The binder, an antibody Fv, covers a mostly β-stranded face of the CUB domain of chicken astacin-like metalloendopeptidase. This surface mixes serines and threonines with hydrophobic side chains, and carries several basic residues in its strands and adjoining loops.

Target sequence: CSTIIDAAFGSLKSANYPRNYSDNTNCVWLIRTRSRKISLHFRAFELRTTRGCQGDYVKVYDGSSKYSTVLMDKTCGSQIPTDVVSSSNLMLIEFVTDGADTASGFQATFTSA

Starting binder: VH: EVQLVQSGAEVKKPGASVKVSCKASGYTFTDYDIHWVRQAPGQGLEWIGYIDPKDGWTTYRRKFQGRVTMTADTSTSTVYMELSSLRSEDTAVYYCARFGDERGRLGFAYWGQGTLVTVSS VL: DVQVTQSPSSLSASVGDRVTITCRSSQSDEQGGIAPIFSWYLHKPGKAPQLLIYEFDTRASGVPDRFSGSGSGTDFTLTISSLQPEDFATYYCQQIDSDTTTFGQGTKVEIK

The predicted pose of the binder on its target:
Amino acid sequence: CSTIIDAAFGSLKSANYPRNYSDNTNCVWLIRTRSRKISLHFRAFELRTTRGCQGDYVKVYDGSSKYSTVLMDKTCGSQIPTDVVSSSNLMLIEFVTDGADTASGFQATFTSA
Amino acid sequence: EVQLVQSGAEVKKPGASVKVSCKASGYTFTDYDIHWVRQAPGQGLEWIGYIDPKDGWTTYRRKFQGRVTMTADTSTSTVYMELSSLRSEDTAVYYCARFGDERGRLGFAYWGQGTLVTVSS
Amino acid sequence: DVQVTQSPSSLSASVGDRVTITCRSSQSDEQGGIAPIFSWYLHKPGKAPQLLIYEFDTRASGVPDRFSGSGSGTDFTLTISSLQPEDFATYYCQQIDSDTTTFGQGTKVEIK
């Protein structure tokens, strides 16, 4: 479930959405446009809540690696996150789940800004 | 207000080419892709392809690859769609449409008025 | 290529009727990651298409609340809760993929 997405627009979702995502998941997506900044918009977000979002989370980076600047730190729960905008043509999205119960997951769209 | 204004109707013979223009106003021209969609008489909507006016990048539906060319002129905020080797089945109303809204939502909220292209012998 | 099939192809209805149009994609979205987006348009002869619903279920600006969208997976529905005289038109669903888009074949809604 990890891949590079070479596209100017599209949508991204957790596996099975709107049915529950799987436990023990570690997905990494790199969105790569030709030159434009990337705007990520969550239209649905429901991850199992854990202390400090240390179990299930989505995390978004401004660049191509987990060493890049963090745009959205580990996020879980049911509040839909606000839009996330990169500073360049690269955005990395990390979706991690632990071995416990799961929830419906997320669905997001992205466009070139 | 966002507007897309297209060139007027065209009558062409088989084998000729047609170039339809779409002049954009009311927004920053290079911020949004322009897509082309046509409708032949008695048929549904058919997507042709798009152009990114910022760098001239294009993607065409496979059916049209090799016959369609889209270009953009940023000095006049105008995109062009040229279709070559015309056949009678290319008779249609051709629309330009802007992709995306001001909030980044995906869809065609803004359309040109349409250009009738008639291919007849 | 992706196929998007609408059902029915046409229907006859009276003012006040509830109308349901379905749209089915040939492409599965069960895997995680990249997934298509769906929208709905109204089209009348001599006019440009009008966006009704974008991103599955969001009404475009100025669209009356009698229009609603729903669905998931490969099946999506446009519902008109109480048909009005201005609603007699052809309706198109649209599948938006990462680099392409595809329209359904259309559904003509006619006065009974």
């Amino acid at each position: 479930c990890s891949t590079i997405i070479d596209a100017a627009f599209g949508s991204l979702k957790s596996a099975n959405y709107p049915r529950n995502y799987s436990d023990n998941t570690n997905c990494v997506w790199l969105i790569r446009t030709r030159s434009r900044k990337i705007s990520l918009h969550f239209r649905a977000f429901e991850l199992r809540t854990t202390r400090g979002c240390q179990g299930d989370y989505v995390k978004v980076y401004d660049g191509s690696s987990k060493y890049s600047t963090v745009l959205m730190d580990k996020t879980c729960g049911s509040q839909i996150p606000t839009d996330v905008v990169s500073s360049s043509n690269l955005m990395l999205i990390e979706f991690v789940t632990d071995g416990a119960d799961t929830a419906s997951g997320f669905q997001a769209t992205f466009t070139s800004a | 207000e966002v507007q897309l204004v297209q060139s007027g109707a065209e009558v062409k013979k088989p084998g000729a080419s047609v170039k339809v223009s779409c002049k954009a106003s009311g927004y920053t021209f290079t911020d949004y892709d322009i897509h082309w969609v046509r409708q032949a008489p008695g048929q549904g909507l058919e997507w042709i392809g798009y152009i990114d006016p910022k760098d001239g990048w294009t993607t065409y539906r496979r059916k049209f690859q090799g016959r369609v060319t889209m270009t953009a002129d940023t000095s006049t905020s105008t995109v062009y769609m040229e279709l070559s080797s015309l056949r009678s089945e290319d008779t249609a109303v051709y629309y330009c449409a802007r992709f995306g809204d001001e909030r980044g939502r995906l869809g065609f909220a803004y359309w040109g008025q349409g250009t009738l292209v008639t291919v007849s012998s | 290529d992706v196929q998007v099939t609408q059902s029915p192809s046409s229907l006859s209805a009276s003012v006040g009727d509830r109308v349901t149009i379905t749209c089915r994609s040939s492409q599965s979205d069960e895997q995680g990651g990249i997934a298509p987006i769906f929208s709905w348009y109204l089209h009348k002869p001599g006019k440009a298409p009008q966006l009704l619903i974008y991103e599955f279920d969001t009404r475009a600006s100025g669209v009356p609340d009698r229009f609603s969208g729903s669905g998931s997976g490969t099946d999506f529905t446009l519902t008109i809760s109480s048909l009005q005289p201005e609603d007699f038109a052809t309706y198109y669903c649209q599948q938006i993929d990462s680099d392409t888009t595809t329209f359904g074949q259309g559904t003509k809604v006619e006065i009974k």

All structures here are computed models of the complex, and every binding outcome is predicted from them rather than measured. Residues are numbered sequentially along each chain, not by an antibody scheme. Each step mutates the parent, meaning the best design so far, and is compared with it.

## Step 1: heavy-chain Y50D and D52E

Both mutations lie in CDR-H2, where Y50 only grazes target R34 and D52 forms salt bridges with target R34 and R36. The variant ranks about level with the parent and is not kept.

D50 makes no lasting contact and E52 bridges only to R34, while heavy-chain D33 takes up R36. The charge pairing appears to be rearranged with no net benefit, though the separate effects of the mutations are unknown.

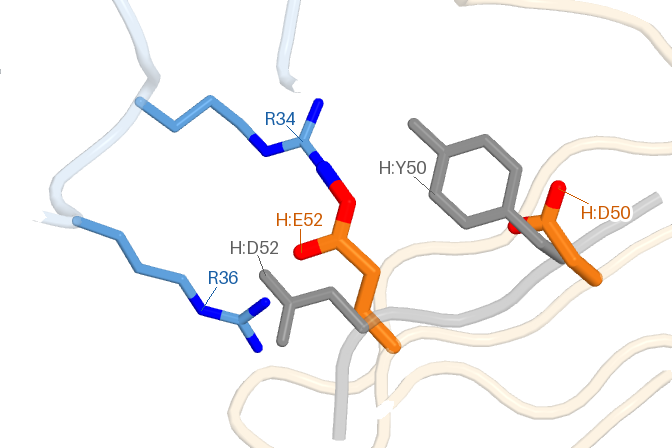
Heavy-chain Y50D and D52E near target R34 and R36, with old side chains in gray, new ones in orange and target residues in blue. In every panel, a dashed line is a polar contact in that particular model; the discussion ignores those that don't recur across predictions.

## Step 2: light-chain D97S

D97, in CDR-L3, has only marginal contact with target F9. With serine there, predicted affinity is essentially unchanged, and the parent stays.

S97 is just as peripheral. Nearby light-chain D99 gains contacts with target A7 and A8, without evident benefit. The charge at light-chain position 97 seems dispensable.

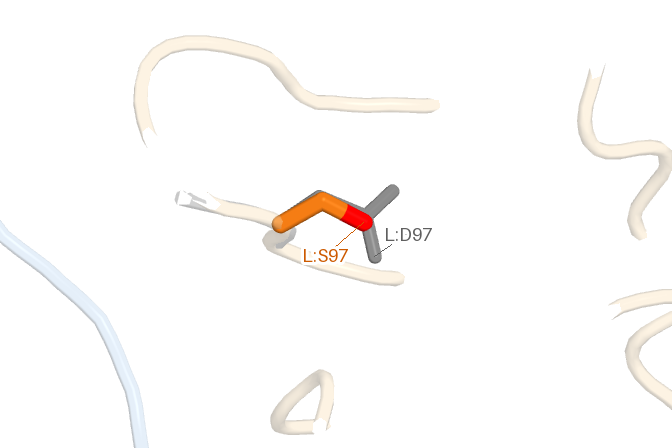
Light-chain D97S, with no target residue near enough to draw.

## Step 3: light-chain A35N

In CDR-L1, A35 hydrogen-bonds through its backbone to target S11 and rests against target K13. The asparagine variant underperforms in silico and is dropped.

N35 keeps these contacts, but K13 loses its backbone hydrogen bond with light-chain G33 and its packing with light-chain D29. The larger side chain may push the neighboring loop off the target strand, a cost that gains elsewhere apparently do not repay.

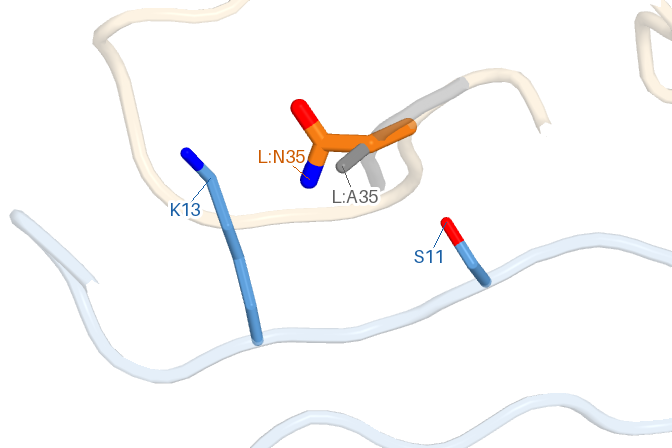
Light-chain A35N beside target S11 and K13.

## Step 4: light-chain D97E

This mutation lengthens the CDR-L3 aspartate at the fringe of target F9 while preserving its charge. Variant and parent are comparable by the score, so D97 remains.

E97 still hardly reaches F9, and light-chain A35 loses a hydrogen bond to target S11. Together with the serine result, this suggests that the position contributes little.

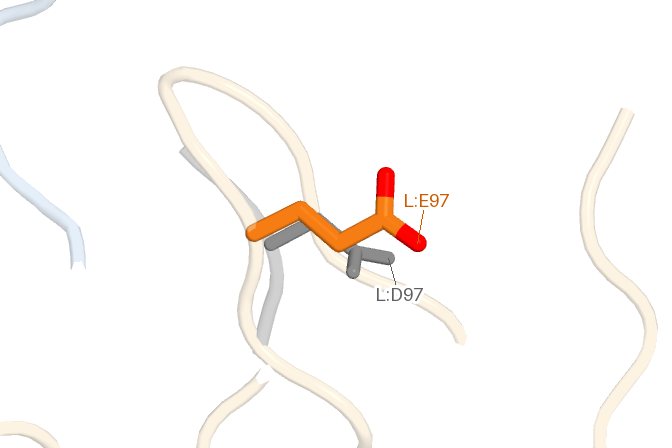
Light-chain D97E, with no target residue within drawing range.

## Step 5: heavy-chain D31P

D31 sits in CDR-H1, in glancing contact with target R36. Proline leaves the ranking much as it was and is not adopted.

The P31 backbone accepts a hydrogen bond from R36, while light-chain D29 stops packing against target K13. The loop seems to tolerate the rigid ring without profiting from it.

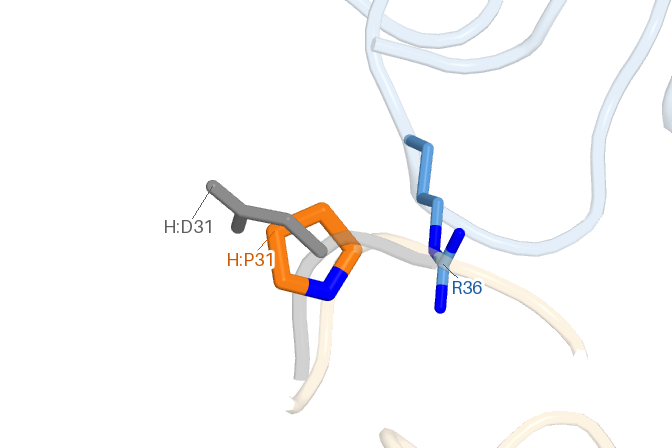
Heavy-chain D31P next to target R36.

## Step 6: light-chain D29S and I34T

In CDR-L1, D29 lies against target K13 and hydrogen-bonds to it through the backbone, while I34 contacts target I5. Predicted affinity is higher for the double mutant, which becomes the parent.

S29 now only brushes K13, and T34 stays on I5. Farther away, heavy-chain H35 meets target F9, heavy-chain D55 hydrogen-bonds to target S35, and light-chain D99 reaches target A7. Heavy-chain D52 loses its bridge to target R34, and heavy-chain R105 leaves target H41. The Fv may be settling differently, but the local contacts do not explain the gain, and neither mutation can be credited alone.

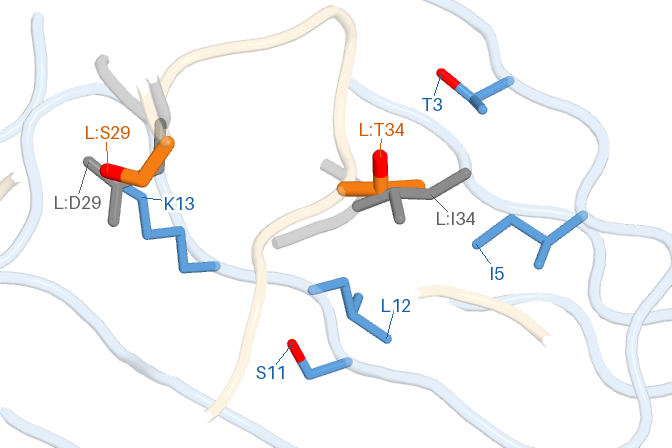
Light-chain D29S and I34T with target T3, I5, S11, L12 and K13.

## Step 7: heavy-chain D33L

D33 of CDR-H1 is close to target A8, F9 and R36 but scarcely engages any of them. The leucine variant outperforms the parent in silico and is carried forward.

L33 packs against F9, although heavy-chain D31 loses a backbone hydrogen bond to R36. A nonpolar side chain probably suits the aromatic ring better than a carboxylate, which is costly to shield from water.

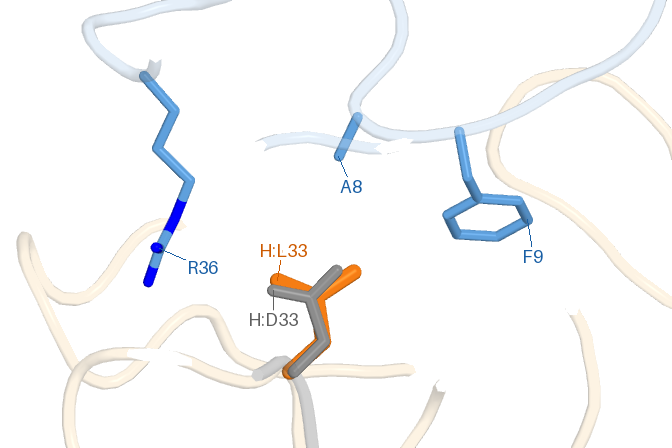
Heavy-chain D33L among target A8, F9 and R36.

## Step 8: light-chain G33L

In the parent, G33 of CDR-L1 makes a backbone hydrogen bond to target W29. With leucine the design ranks better, and it takes over as parent.

L33 retains that bond, lays its side chain across target C1, S2, T3 and W29, and pairs its backbone with that of target K13. Light-chain E30 and G32 also gain backbone hydrogen bonds to K13, and E30 pairs with the backbone of target N16. The E30 salt bridge to K13 is lost, as is the backbone pairing of light-chain A35 with target S11. Leucine likely covers a patch that glycine cannot reach, anchoring the loop along the strand.

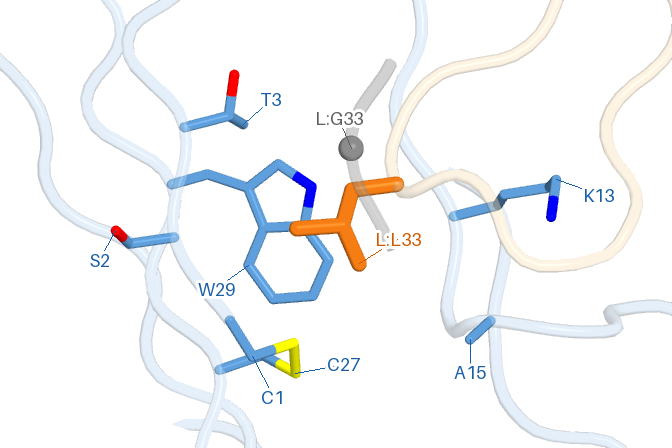
Light-chain G33L with target C1, S2, T3, K13, A15, C27 and W29.

## Step 9: light-chain D99N

D99, in CDR-L3, rests on target A7, hydrogen-bonds to the backbone of target A8, and pairs backbone to backbone with target F9. The amide performs about equally in silico, so aspartate stays.

N99 reproduces all of these contacts. Shape and hydrogen bonding seem to matter more here than charge.

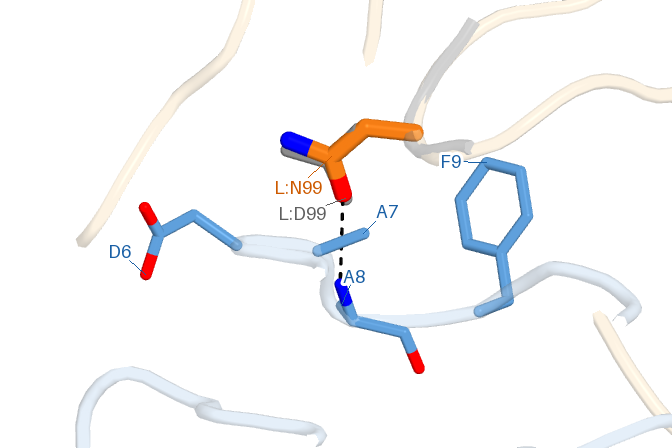
Light-chain D99N alongside target D6, A7, A8 and F9.

## Step 10: light-chain E55A

E55 belongs to CDR-L2, and its backbone hydrogen-bonds to target R43. The alanine variant is inferior by the score and is set aside.

A55 is almost out of contact with R43, and heavy-chain R105 no longer packs against target H41. Alanine has the same backbone atoms, so the effect is probably indirect: glutamate may help position the loop or draw the arginine close through its charge.

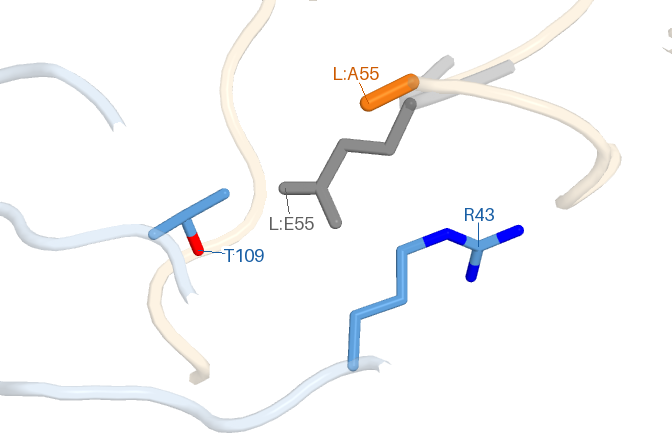
Light-chain E55A near target R43 and T109.

## Step 11: light-chain A35G

Glycine removes the methyl group from A35, the CDR-L1 residue that touches target K13 and makes a backbone hydrogen bond to target S11. Predicted affinity holds about steady, and the parent is retained.

G35 keeps the hydrogen bond but gives up the packing. Given the asparagine result, this position appears to need smallness more than it needs the methyl contact.

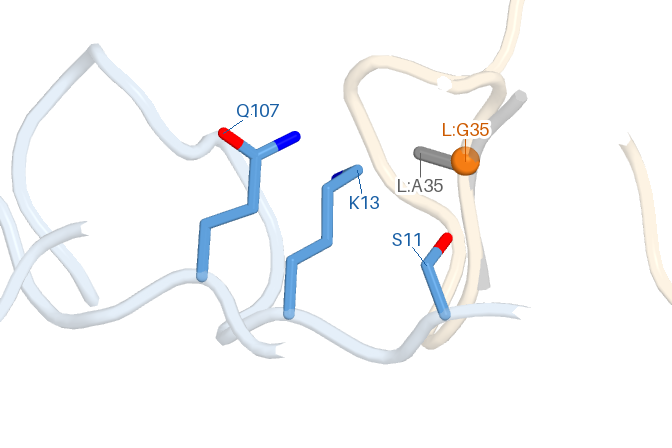
Light-chain A35G with target S11, K13 and Q107.

## Step 12: light-chain G32S

G32, also in CDR-L1, uses its backbone to hydrogen-bond to target K13. The serine variant ranks alongside the parent and is not taken up.

S32 makes the same bond and adds no contact, suggesting that there is room for a small side chain but little for it to do.

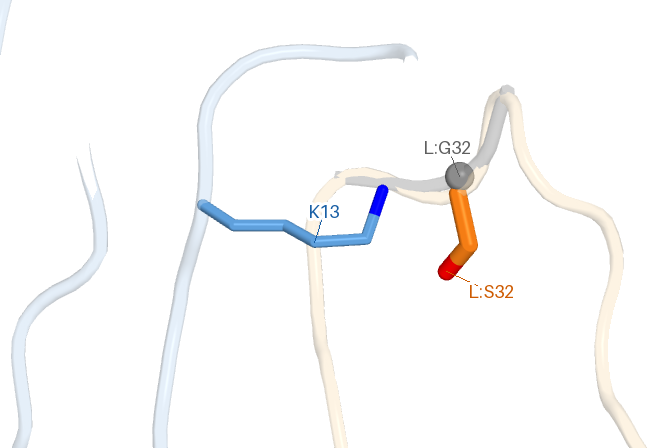
Light-chain G32S beside target K13.

## Step 13: light-chain E30Y

E30 of CDR-L1 forms a salt bridge with target R19 and backbone hydrogen bonds with target K13 and N16. Tyrosine makes no clear difference by the score, and glutamate remains.

Y30 preserves the backbone bonds and lies against target N16, P18 and R19 in place of the salt bridge. Light-chain L33 gains contact with target A15, while heavy-chain D55 loses its bridge to target R34. Added packing may roughly offset the lost charge pairs.

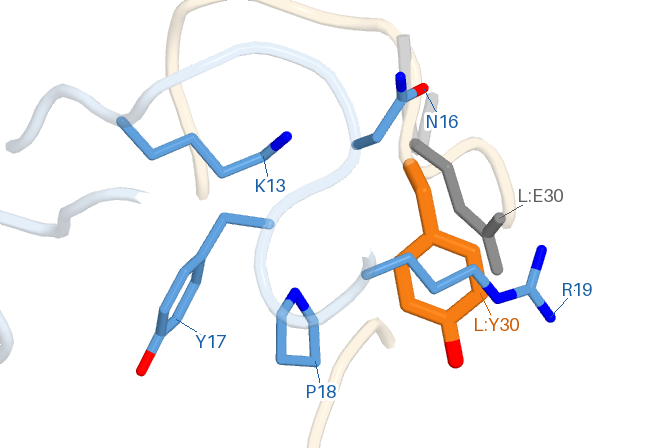
Light-chain E30Y with target K13, N16, Y17, P18 and R19.

## Step 14: heavy-chain R103P

R103, in CDR-H3, makes only faint contact with target D83. Predicted affinity is higher with proline, and the mutation is kept.

P103 itself merely skims target S39, H41, D83 and T111. However, the backbone of heavy-chain G104 now hydrogen-bonds to target T109 and T111, and heavy-chain F99 packs against T111. Proline restricts backbone rotation, and plausibly favors a loop shape that brings its neighbors onto the strand.

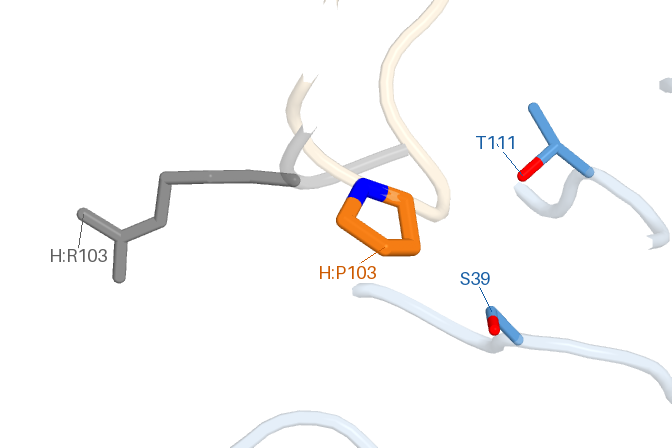
Heavy-chain R103P near target S39 and T111, with the old binder superimposed on the new pose.

## The resulting design

The best design comes from step 14 and carries heavy-chain D33L and R103P with light-chain D29S, G33L and I34T. It ranks far better than the starting binder, and its interface is modeled with confidence.

Final binder: VH: EVQLVQSGAEVKKPGASVKVSCKASGYTFTDYLIHWVRQAPGQGLEWIGYIDPKDGWTTYRRKFQGRVTMTADTSTSTVYMELSSLRSEDTAVYYCARFGDEPGRLGFAYWGQGTLVTVSS VL: DVQVTQSPSSLSASVGDRVTITCRSSQSSEQGLTAPIFSWYLHKPGKAPQLLIYEFDTRASGVPDRFSGSGSGTDFTLTISSLQPEDFATYYCQQIDSDTTTFGQGTKVEIK

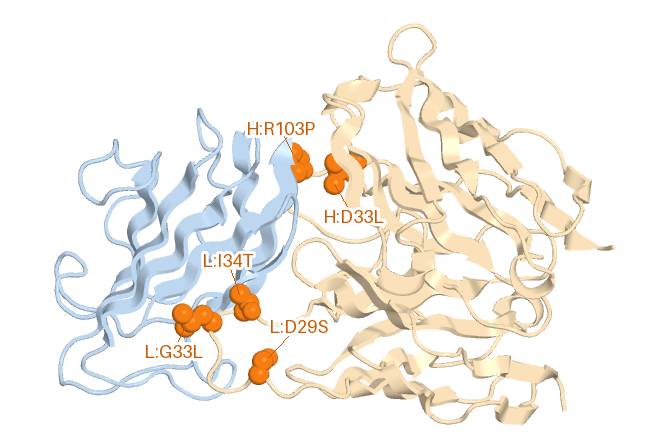
The whole final complex, with the target in pale blue, the binder in pale orange and side chains that differ from the start as orange spheres.

## What the target wants

The predictions favor nonpolar cover for the target's aromatic residues. Leucine at heavy-chain position 33 joins heavy-chain H35, Y50 and F99 and light-chain I96 around target F9. Leucine at light-chain position 33 covers target W29 and the first residues of the domain.

They also favor loops that bring their backbones close to the strands. CDR-L1 runs along target S11 and K13, and does well with S29 and T34, tested only as a pair, and with alanine or glycine at position 35. In CDR-H3, proline at position 103 appears to help G104 reach target T109 and T111.

Acidic side chains meet the target's arginines in the model: heavy-chain D52 and D55 at the R34–R36 loop, and light-chain E55 and D57 near R43. Not every acid is needed, since light-chain positions 30, 97 and 99 accept the neutral replacements tried. The changes to avoid, on these predictions, are enlarging light-chain A35 to something like asparagine and trimming light-chain E55 to alanine.